# Shaping a nanobody against nhr-6

The target, nematode nuclear hormone receptor nhr-6 (assigned by orthology, and possibly a single domain): MFNDRITSGPSGLQSTTASSDPFGEDKLCAVCSDRAVCQHYGARTCEGCKGFFKRTVQKKAQYVCTGNKNCTIDKRFRSRCQYCRFQKCIAVGMVKEGKL

The starting nanobody: QVQLQESGGGLVQPGGSLRLSCAASGRISDNYNGSWFRQAPGKEREFVAVAYSGGRGTFYADSVQGRFTVSRDDAKNTVYLQMNSLKPEDTAVYYCAIILLRGQLDYKRYWGQGTQVTVSS

The predicted pose of the binder on its target:
Amino acid sequence: MFNDRITSGPSGLQSTTASSDPFGEDKLCAVCSDRAVCQHYGARTCEGCKGFFKRTVQKKAQYVCTGNKNCTIDKRFRSRCQYCRFQKCIAVGMVKEGKL
Amino acid sequence: QVQLQESGGGLVQPGGSLRLSCAASGRISDNYNGSWFRQAPGKEREFVAVAYSGGRGTFYADSVQGRFTVSRDDAKNTVYLQMNSLKPEDTAVYYCAIILLRGQLDYKRYWGQGTQVTVSS
């Protein structure tokens, strides 16, 4: 059973309800609400946000928001603003060296 | 060095409300994100809510959206979490975190000691 350790974040898990459902609602990426089966860098995140965070920190990338630094980040629009996506990574507790 | 103290936890029946406070010691700049996390027994710590610096708004975990409200009072160096319509699944130790922002990759995170919230009938 590839239950809680599968690192793939397939698109298509759609839920607008609270994530208290043991089948899927608890397994949403804290950054973009894509499917996320485990924690990465200290927060439950999908493979896309894991990779994005890793690349940002490794390359010391600097991003600029063309809006008001409060862009909506979800599975459909997470690539629209790298600045806001990274700010959400930080806000939800992601750290390169892991733990609190 | 910033120290954080949470307060306002307790025992409450389902459907009830609590307001958590997180007071920061000393003077800090206003350029910070104030956030809340929680950890239930046997589970990993999870994000709950954040109030961004500069009035840039708030963001909530899907499980609490519409029920919880995070806010800041910068004059008191305090972050709040108003929790309404509480459910047994909200039972956890709630932790305050403040993230001081000095640059995109130059930030410092501070954690409180936690306050217990128990929701049971």
């Amino acid at each position: 059973m590839f239950n809680d350790r599968i690192t793939s974040g397939p698109s298509g898990l759609q839920s607008t309800t609270a994530s208290s459902d043991p089948f899927g609602e608890d397994k949403l990426c804290a950054v973009c609400s894509d499917r996320a089966v485990c924690q990465h860098y200290g927060a439950r995140t999908c493979e896309g946000c894991k990779g994005f965070f890793k690349r940002t920190v490794q390359k010391k990338a600097q991003y600029v928001c063309t809006g008001n630094k409060n862009c909506t980040i979800d599975k459909r629009f997470r690539s629209r603003c790298q600045y806001c996506r990274f700010q959400k990574c930080i806000a939800v507790g992601m750290v390169k060296e892991g733990k609190l | 060095q910033v120290q954080l103290q949470e307060s306002g936890g307790g025992l409450v029946q389902p459907g009830g409300s609590l307001r958590l406070s997180c007071a920061a010691s000393g003077r800090i700049s206003d350029n910070y994100n104030g956030s809340w996390f929680r950890q239930a027994p046997g589970k990993e710590r999870e994000f709950v809510a954040v109030a961004y610096s500069g009035g840039r708004g708030t963001f909530y975990a899907d499980s609490v959206q519409g029920r919880f409200t995070v806010s800041r009072d910068d004059a008191k160096n305090t972050v709040y979490l108003q929790m309404n319509s509480l459910k047994p699944e909200d039972t956890a130790v709630y932790y305050c975190a403040i993230i001081l922002l000095r640059g995109q990759l130059d930030y410092k995170r501070y954690w409180g000691q936690g306050t217990q919230v128990t929701v049971s009938s």

The site centres on a target helix bearing Phe86, Ile90, Ala91 and Val92. The binder's framework and CDR2 cover the latter two, while CDR3 covers the former two and reaches target Lys60. Numbering is sequential along each chain, with no antibody scheme. All structures and outcomes here are computed predictions about the interface, not measurements.

## CDR3 and the surface facing the helix

Q: In trial 1, what do the binder swaps L105R and Y107L do?

A: They are predicted to be strongly deleterious. In the parent sequence, meaning the best design so far, Leu105 rests against target Val57, Lys60 and Phe86, and Tyr107 against target Ile90. The variant has no reliable placement, so neither swap can be singled out.

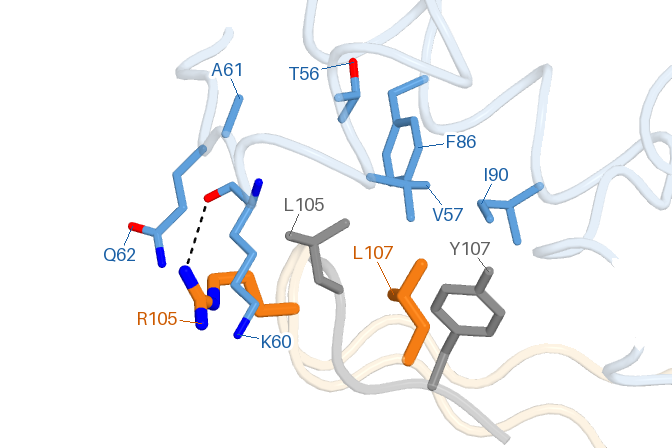
L105R and Y107L near target Lys60, Phe86 and Ile90, with old side chains gray, new ones orange and target residues blue. These views use one predicted model apiece and draw its polar contacts as dashes; the discussion ignores those that don't recur across predictions.

Q: How does S35L, in CDR1, fare in trial 2?

A: It underperforms in silico. Binder Ser35 only grazes target Ala91, and with leucine no convincing complex forms. There may be too little room for the longer side chain.

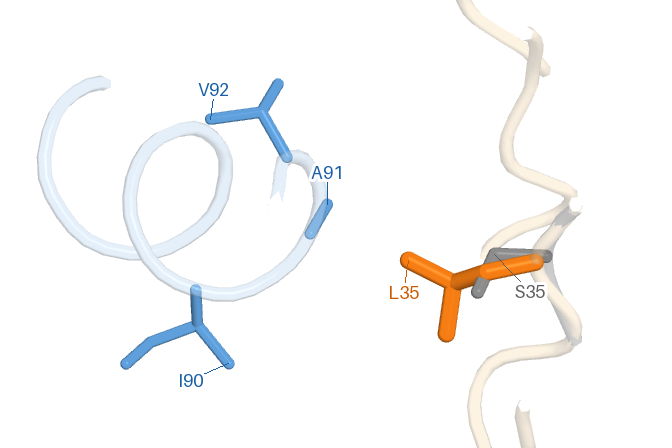
S35L near target Ala91, with the variant overlaid on the parent's pose.

Q: Trial 3 pairs L105D with R109K. What follows?

A: The pair underperforms badly in silico. The parent's Arg109 hydrogen-bonds to the backbone of target Ile90, but the variant cannot be placed with confidence. Losing that bond could hurt, as could putting a charge beside target Phe86.

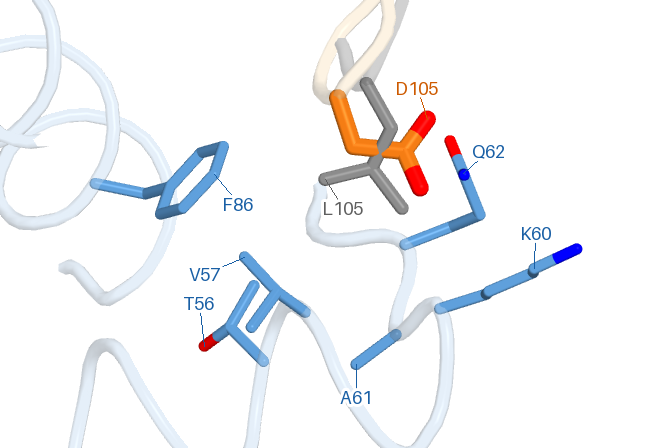
L105D near target Val57, Lys60 and Phe86.

Q: What if R109K comes with I99L, as in trial 4?

A: This is predicted to be deleterious. Binder residue 99 still contacts target Ile90, whereas Lys109 loses the backbone bond and merely brushes target Ile90, Gly93 and Val95. That suggests lysine is the cost, without isolating it.

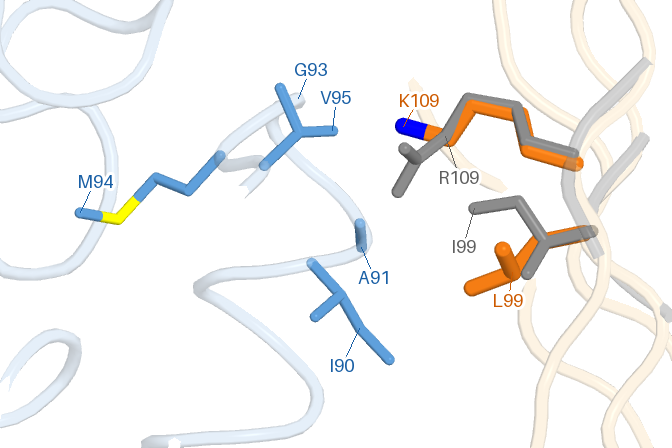
I99L and R109K around target Ile90, Gly93 and Val95.

## CDR2 and the target's Lys69 loop

Q: Trial 5 makes Y52F and R56Q. What is the effect?

A: The pair is predicted to be beneficial, and both swaps enter the parent sequence. Binder Phe52 keeps tyrosine's contact with target Ala91. Gln56 still lies against target Lys69, without arginine's bond to its backbone. Shedding a hydroxyl beside nonpolar alanine may help, though the contacts offer no clear explanation.

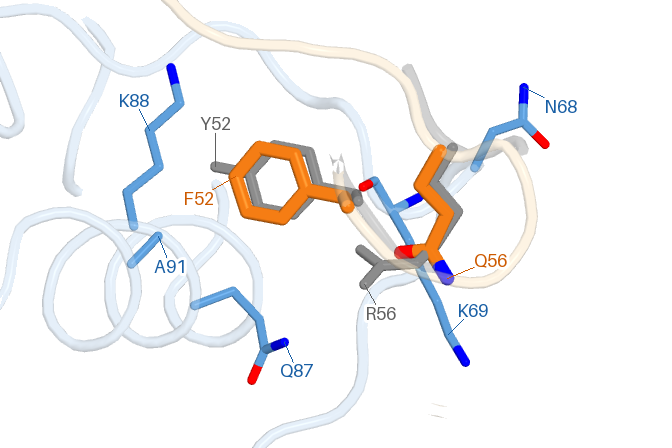
Y52F and R56Q near target Ala91 and Lys69.

Q: What comes of Q56L with Y107D in trial 6?

A: The prediction is strongly deleterious. The binder shifts, and residue 56 moves from target Lys69 to Asn70. Asp107 gives up tyrosine's contact with target Ile90 and scarcely reaches target Tyr83. Stripping a ring from that hydrophobic patch is a plausible cause.

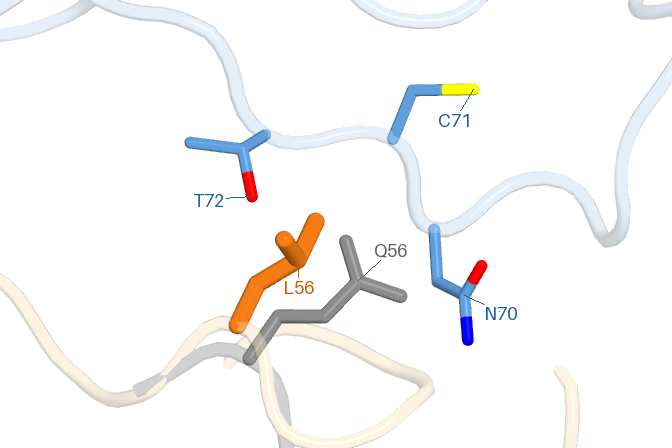
Q56L near target Asn70, with the old binder overlaid on the new pose.

## The CDR3 and CDR2 flanks

Q: How does L105H alone do in trial 7?

A: It outperforms the parent sequence in silico and is kept. Like leucine, His105 contacts target Lys60 and Phe86. It adds contact with target Thr56, a hydrogen bond to the backbone of target Ala61, which binder Gln104 gives up, and a bond from its own backbone to target Lys96. A side chain that both packs and bonds seems to suit this partly polar spot.

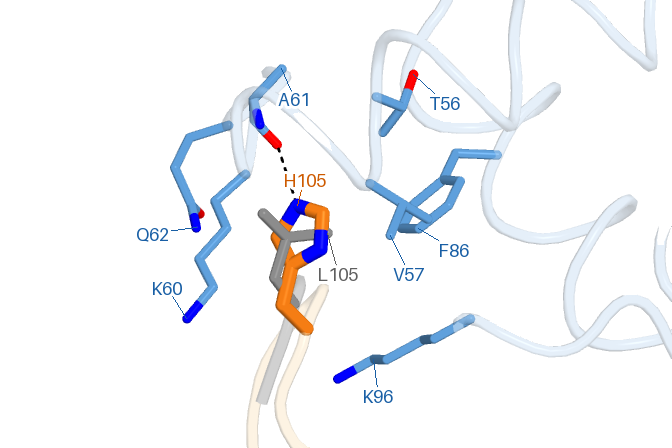
L105H among target Thr56, Lys60, Ala61, Phe86 and Lys96.

Q: Trial 8 combines Q56R and H105T. How do they compare?

A: They underperform in silico. Thr105 retains histidine's packing but loses both hydrogen bonds, and Arg56 loses a bond that Gln56 now makes to target Gln87. The binder also shifts, so several causes are possible.

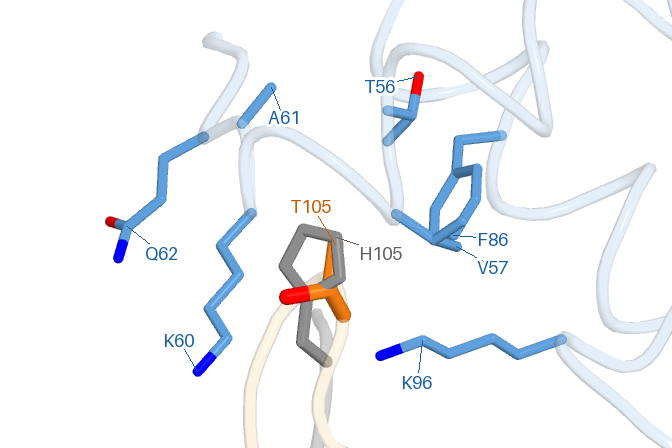
H105T near target Thr56, Lys60 and Phe86.

Q: What does R109F do in trial 9?

A: It is predicted to be neutral and is not kept. The binder shifts, trading the backbone bond to target Ile90 for ring contacts with target Ile90, Gly93 and Val95. The two kinds of interaction appear to balance.

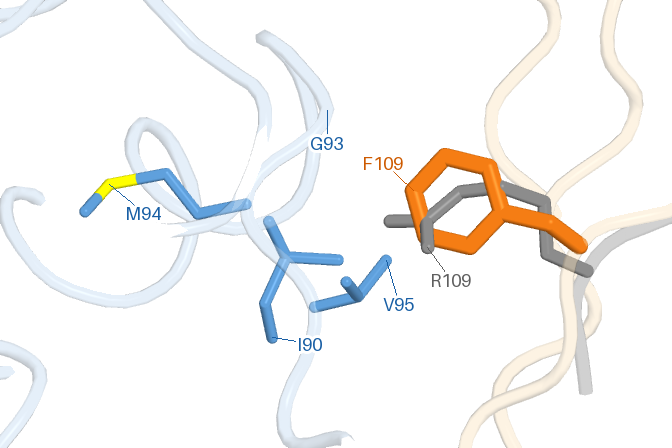
R109F beside target Ile90, Gly93 and Val95.

Q: And Q56R by itself, in trial 10?

A: The prediction is neutral, so the parent sequence stands. Arg56 exchanges the bond to target Gln87 for one to the backbone of target Lys69. This hints that Y52F mattered more in trial 5, and H105T in trial 8, although swaps may interact.

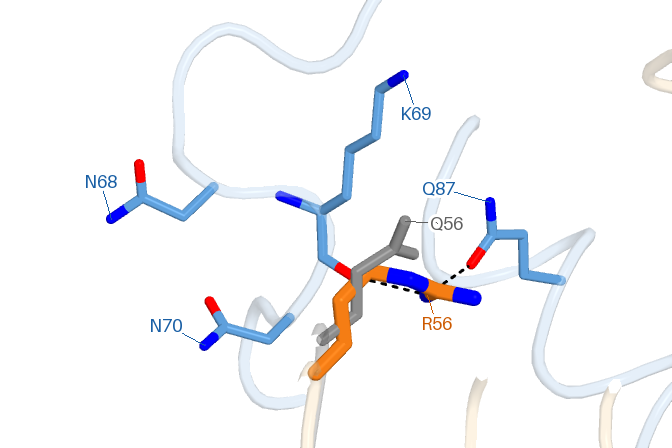
Q56R near target Lys69 and Gln87.

Q: Trial 11 joins Q56R to F59W. What results?

A: The pair performs about like the parent sequence in silico and is set aside. Binder Phe59 contacts target Lys88 and Val92. In a shifted pose, Trp59 keeps the first and bonds to the backbone of target Ala30, while binder Phe47 leaves target Ala91. Gains and losses may cancel.

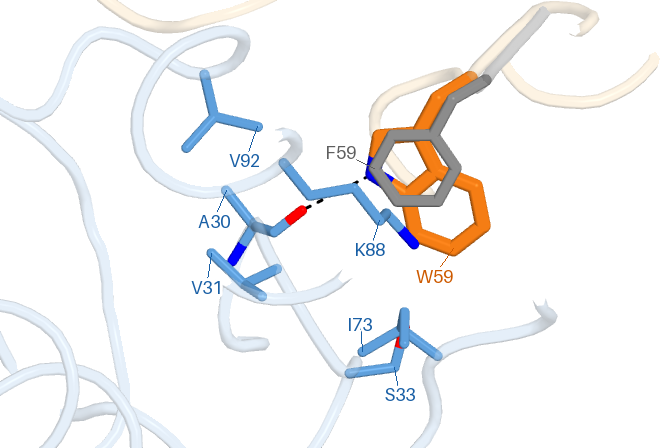
F59W near target Ala30, Lys88 and Val92.

Q: What happens with H105P and Y107K in trial 12?

A: They underperform by a wide margin in silico. The binder docks differently, with Pro105 against target Phe86, Gln87 and Ile90 and histidine's bonds gone. Lys107 finds no stable partner, whereas tyrosine met target Ile90 and Lys96. Proline may distort the loop, and the lost ring may also count.

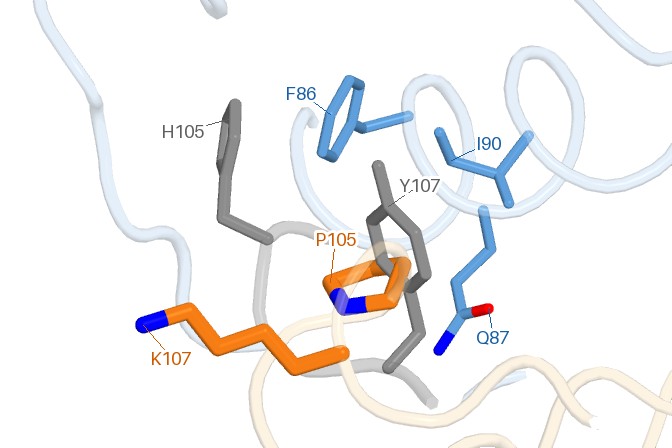
H105P and Y107K near target Phe86, Gln87 and Ile90, with the old binder overlaid on the new pose.

## Around the end of the helix

Q: How does S35Q fare in trial 13?

A: It is predicted to be strongly deleterious. Where serine hardly meets target Ala91, Gln35 presses on it and bonds to its backbone, while binder Asp62 loses contact with target Leu28. Added contacts need not help: as with leucine, crowding is a reasonable inference.

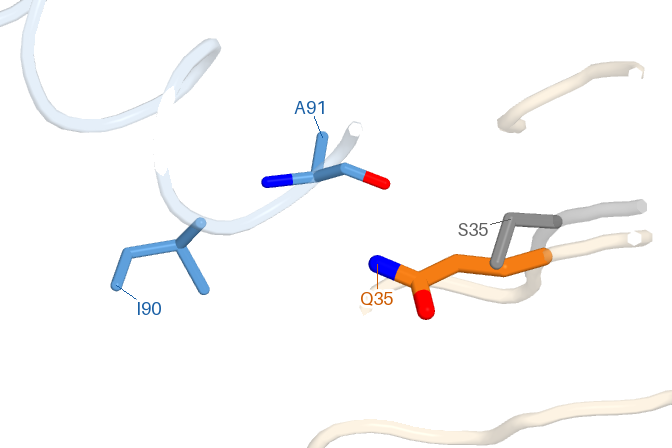
S35Q beside target Ile90 and Ala91.

Q: Trial 14 brings Q56P and R109Q. What is the outcome?

A: The variant underperforms in silico. Pro56 lets go of target Lys69 and Gln87, and Gln109 touches target Val95 instead of bonding to target Ile90. Either loss could be responsible.

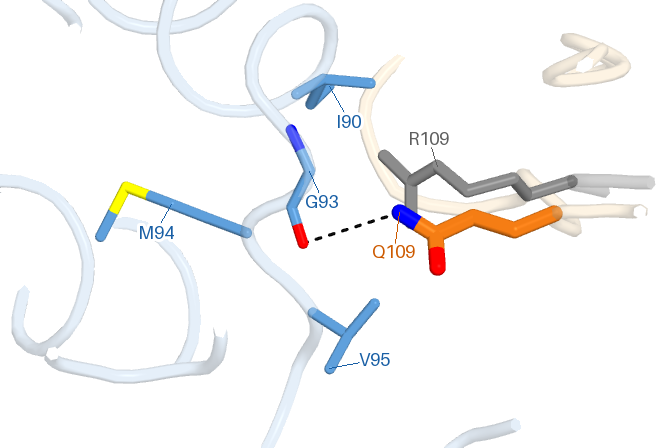
R109Q near target Ile90 and Val95.

Q: What do H105T and R109F do together in trial 15?

A: They are predicted to be beneficial, and both carry forward. Thr105 lacks histidine's bonds but stays against target Thr56, Lys60 and Phe86, while Phe109 covers target Ile90, Gly93 and Val95. Binder Gln104 gains contact with target Gln62, and Tyr107 bonds to the backbone of target Met94. Since neither swap brought a gain in trials 8 and 9, the benefit seems to depend on combining them.

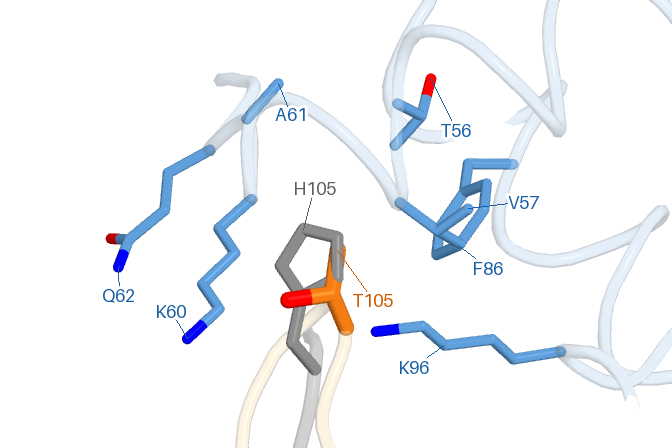
H105T among target Thr56, Lys60, Gln62 and Phe86.

Q: Trial 16 makes F59W alone. How does it do?

A: It outperforms in silico and joins the parent sequence. Binder Phe59 by now contacts only target Lys88, whereas Trp59 spans target Lys88, Ala91 and Val92. The larger ring probably covers the helix better here. In trial 11, with different residues at 56, 105 and 109, it sits differently.

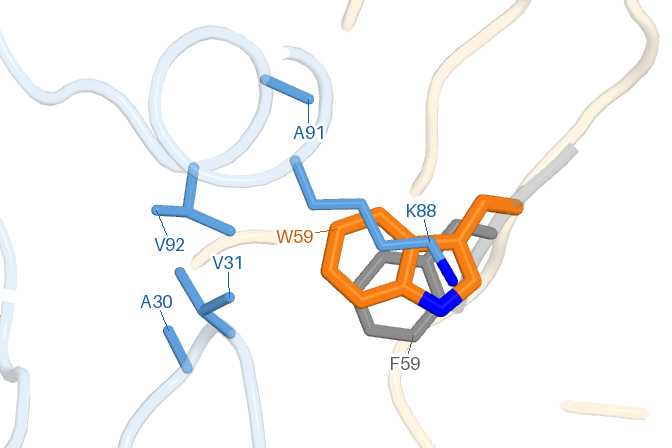
F59W against target Lys88, Ala91 and Val92.

Q: What is the effect of F52V in trial 17?

A: This swap is predicted to be deleterious. Binder Phe52 lies on target Gln87 and Ala91, but valine only skims target Lys69. The binder shifts, and Gln56 loses its contacts with target Lys69 and Tyr83. Valine appears too short to replace the ring.

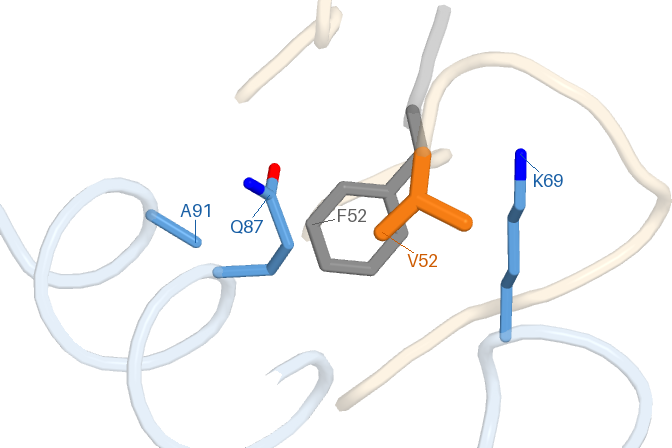
F52V near target Lys69, Gln87 and Ala91.

Q: What does S35V do in trial 18?

A: It is predicted to be neutral, and serine stays. Both side chains make only glancing contact with target Ala91. Compact valine apparently fits where leucine and glutamine do not.

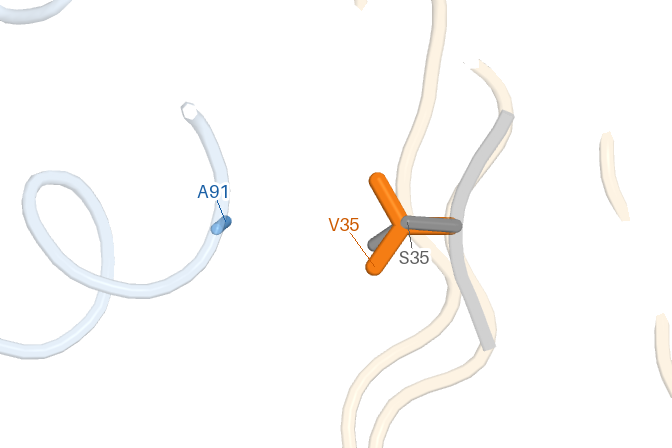
S35V beside target Ala91.

## The whole interface

The best design comes from trial 16. It carries Y52F, R56Q, F59W, L105T and R109F, and far outperforms the starting nanobody in silico.

Its sequence: QVQLQESGGGLVQPGGSLRLSCAASGRISDNYNGSWFRQAPGKEREFVAVAFSGGQGTWYADSVQGRFTVSRDDAKNTVYLQMNSLKPEDTAVYYCAIILLRGQTDYKFYWGQGTQVTVSS

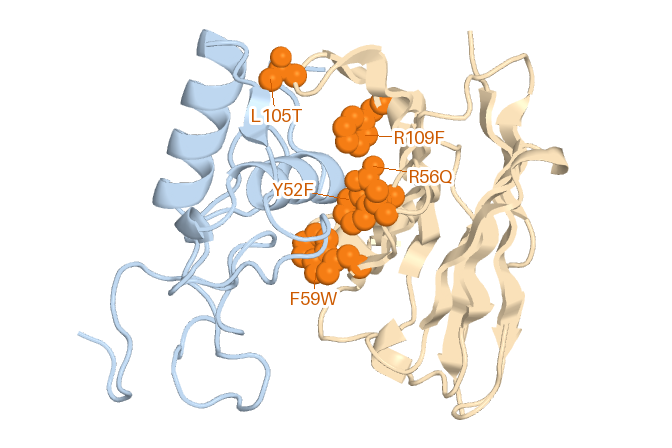
The final complex, with the target pale blue, the binder pale orange and side chains that differ from the start as orange spheres.

The predictions favor broad nonpolar, largely aromatic cover over target Ile90, Ala91 and Val92 and the loop just beyond. Binder Phe37, Phe47, Val50, Phe52 and Trp59 supply it on one side, and Ile99, Tyr107 and Phe109 on the other. The gains with Trp59 and Phe109 depend on the rest of the sequence.

At the flanks, they favor glutamine or arginine at binder position 56, and at 105 an uncharged polar residue that still packs against target Phe86: histidine, or threonine when paired with Phe109. Position 35 is best kept small, and position 52 aromatic. Charge or proline at 105, proline at 56 and replacement of Tyr107 all look worth avoiding, though each appears only alongside another swap.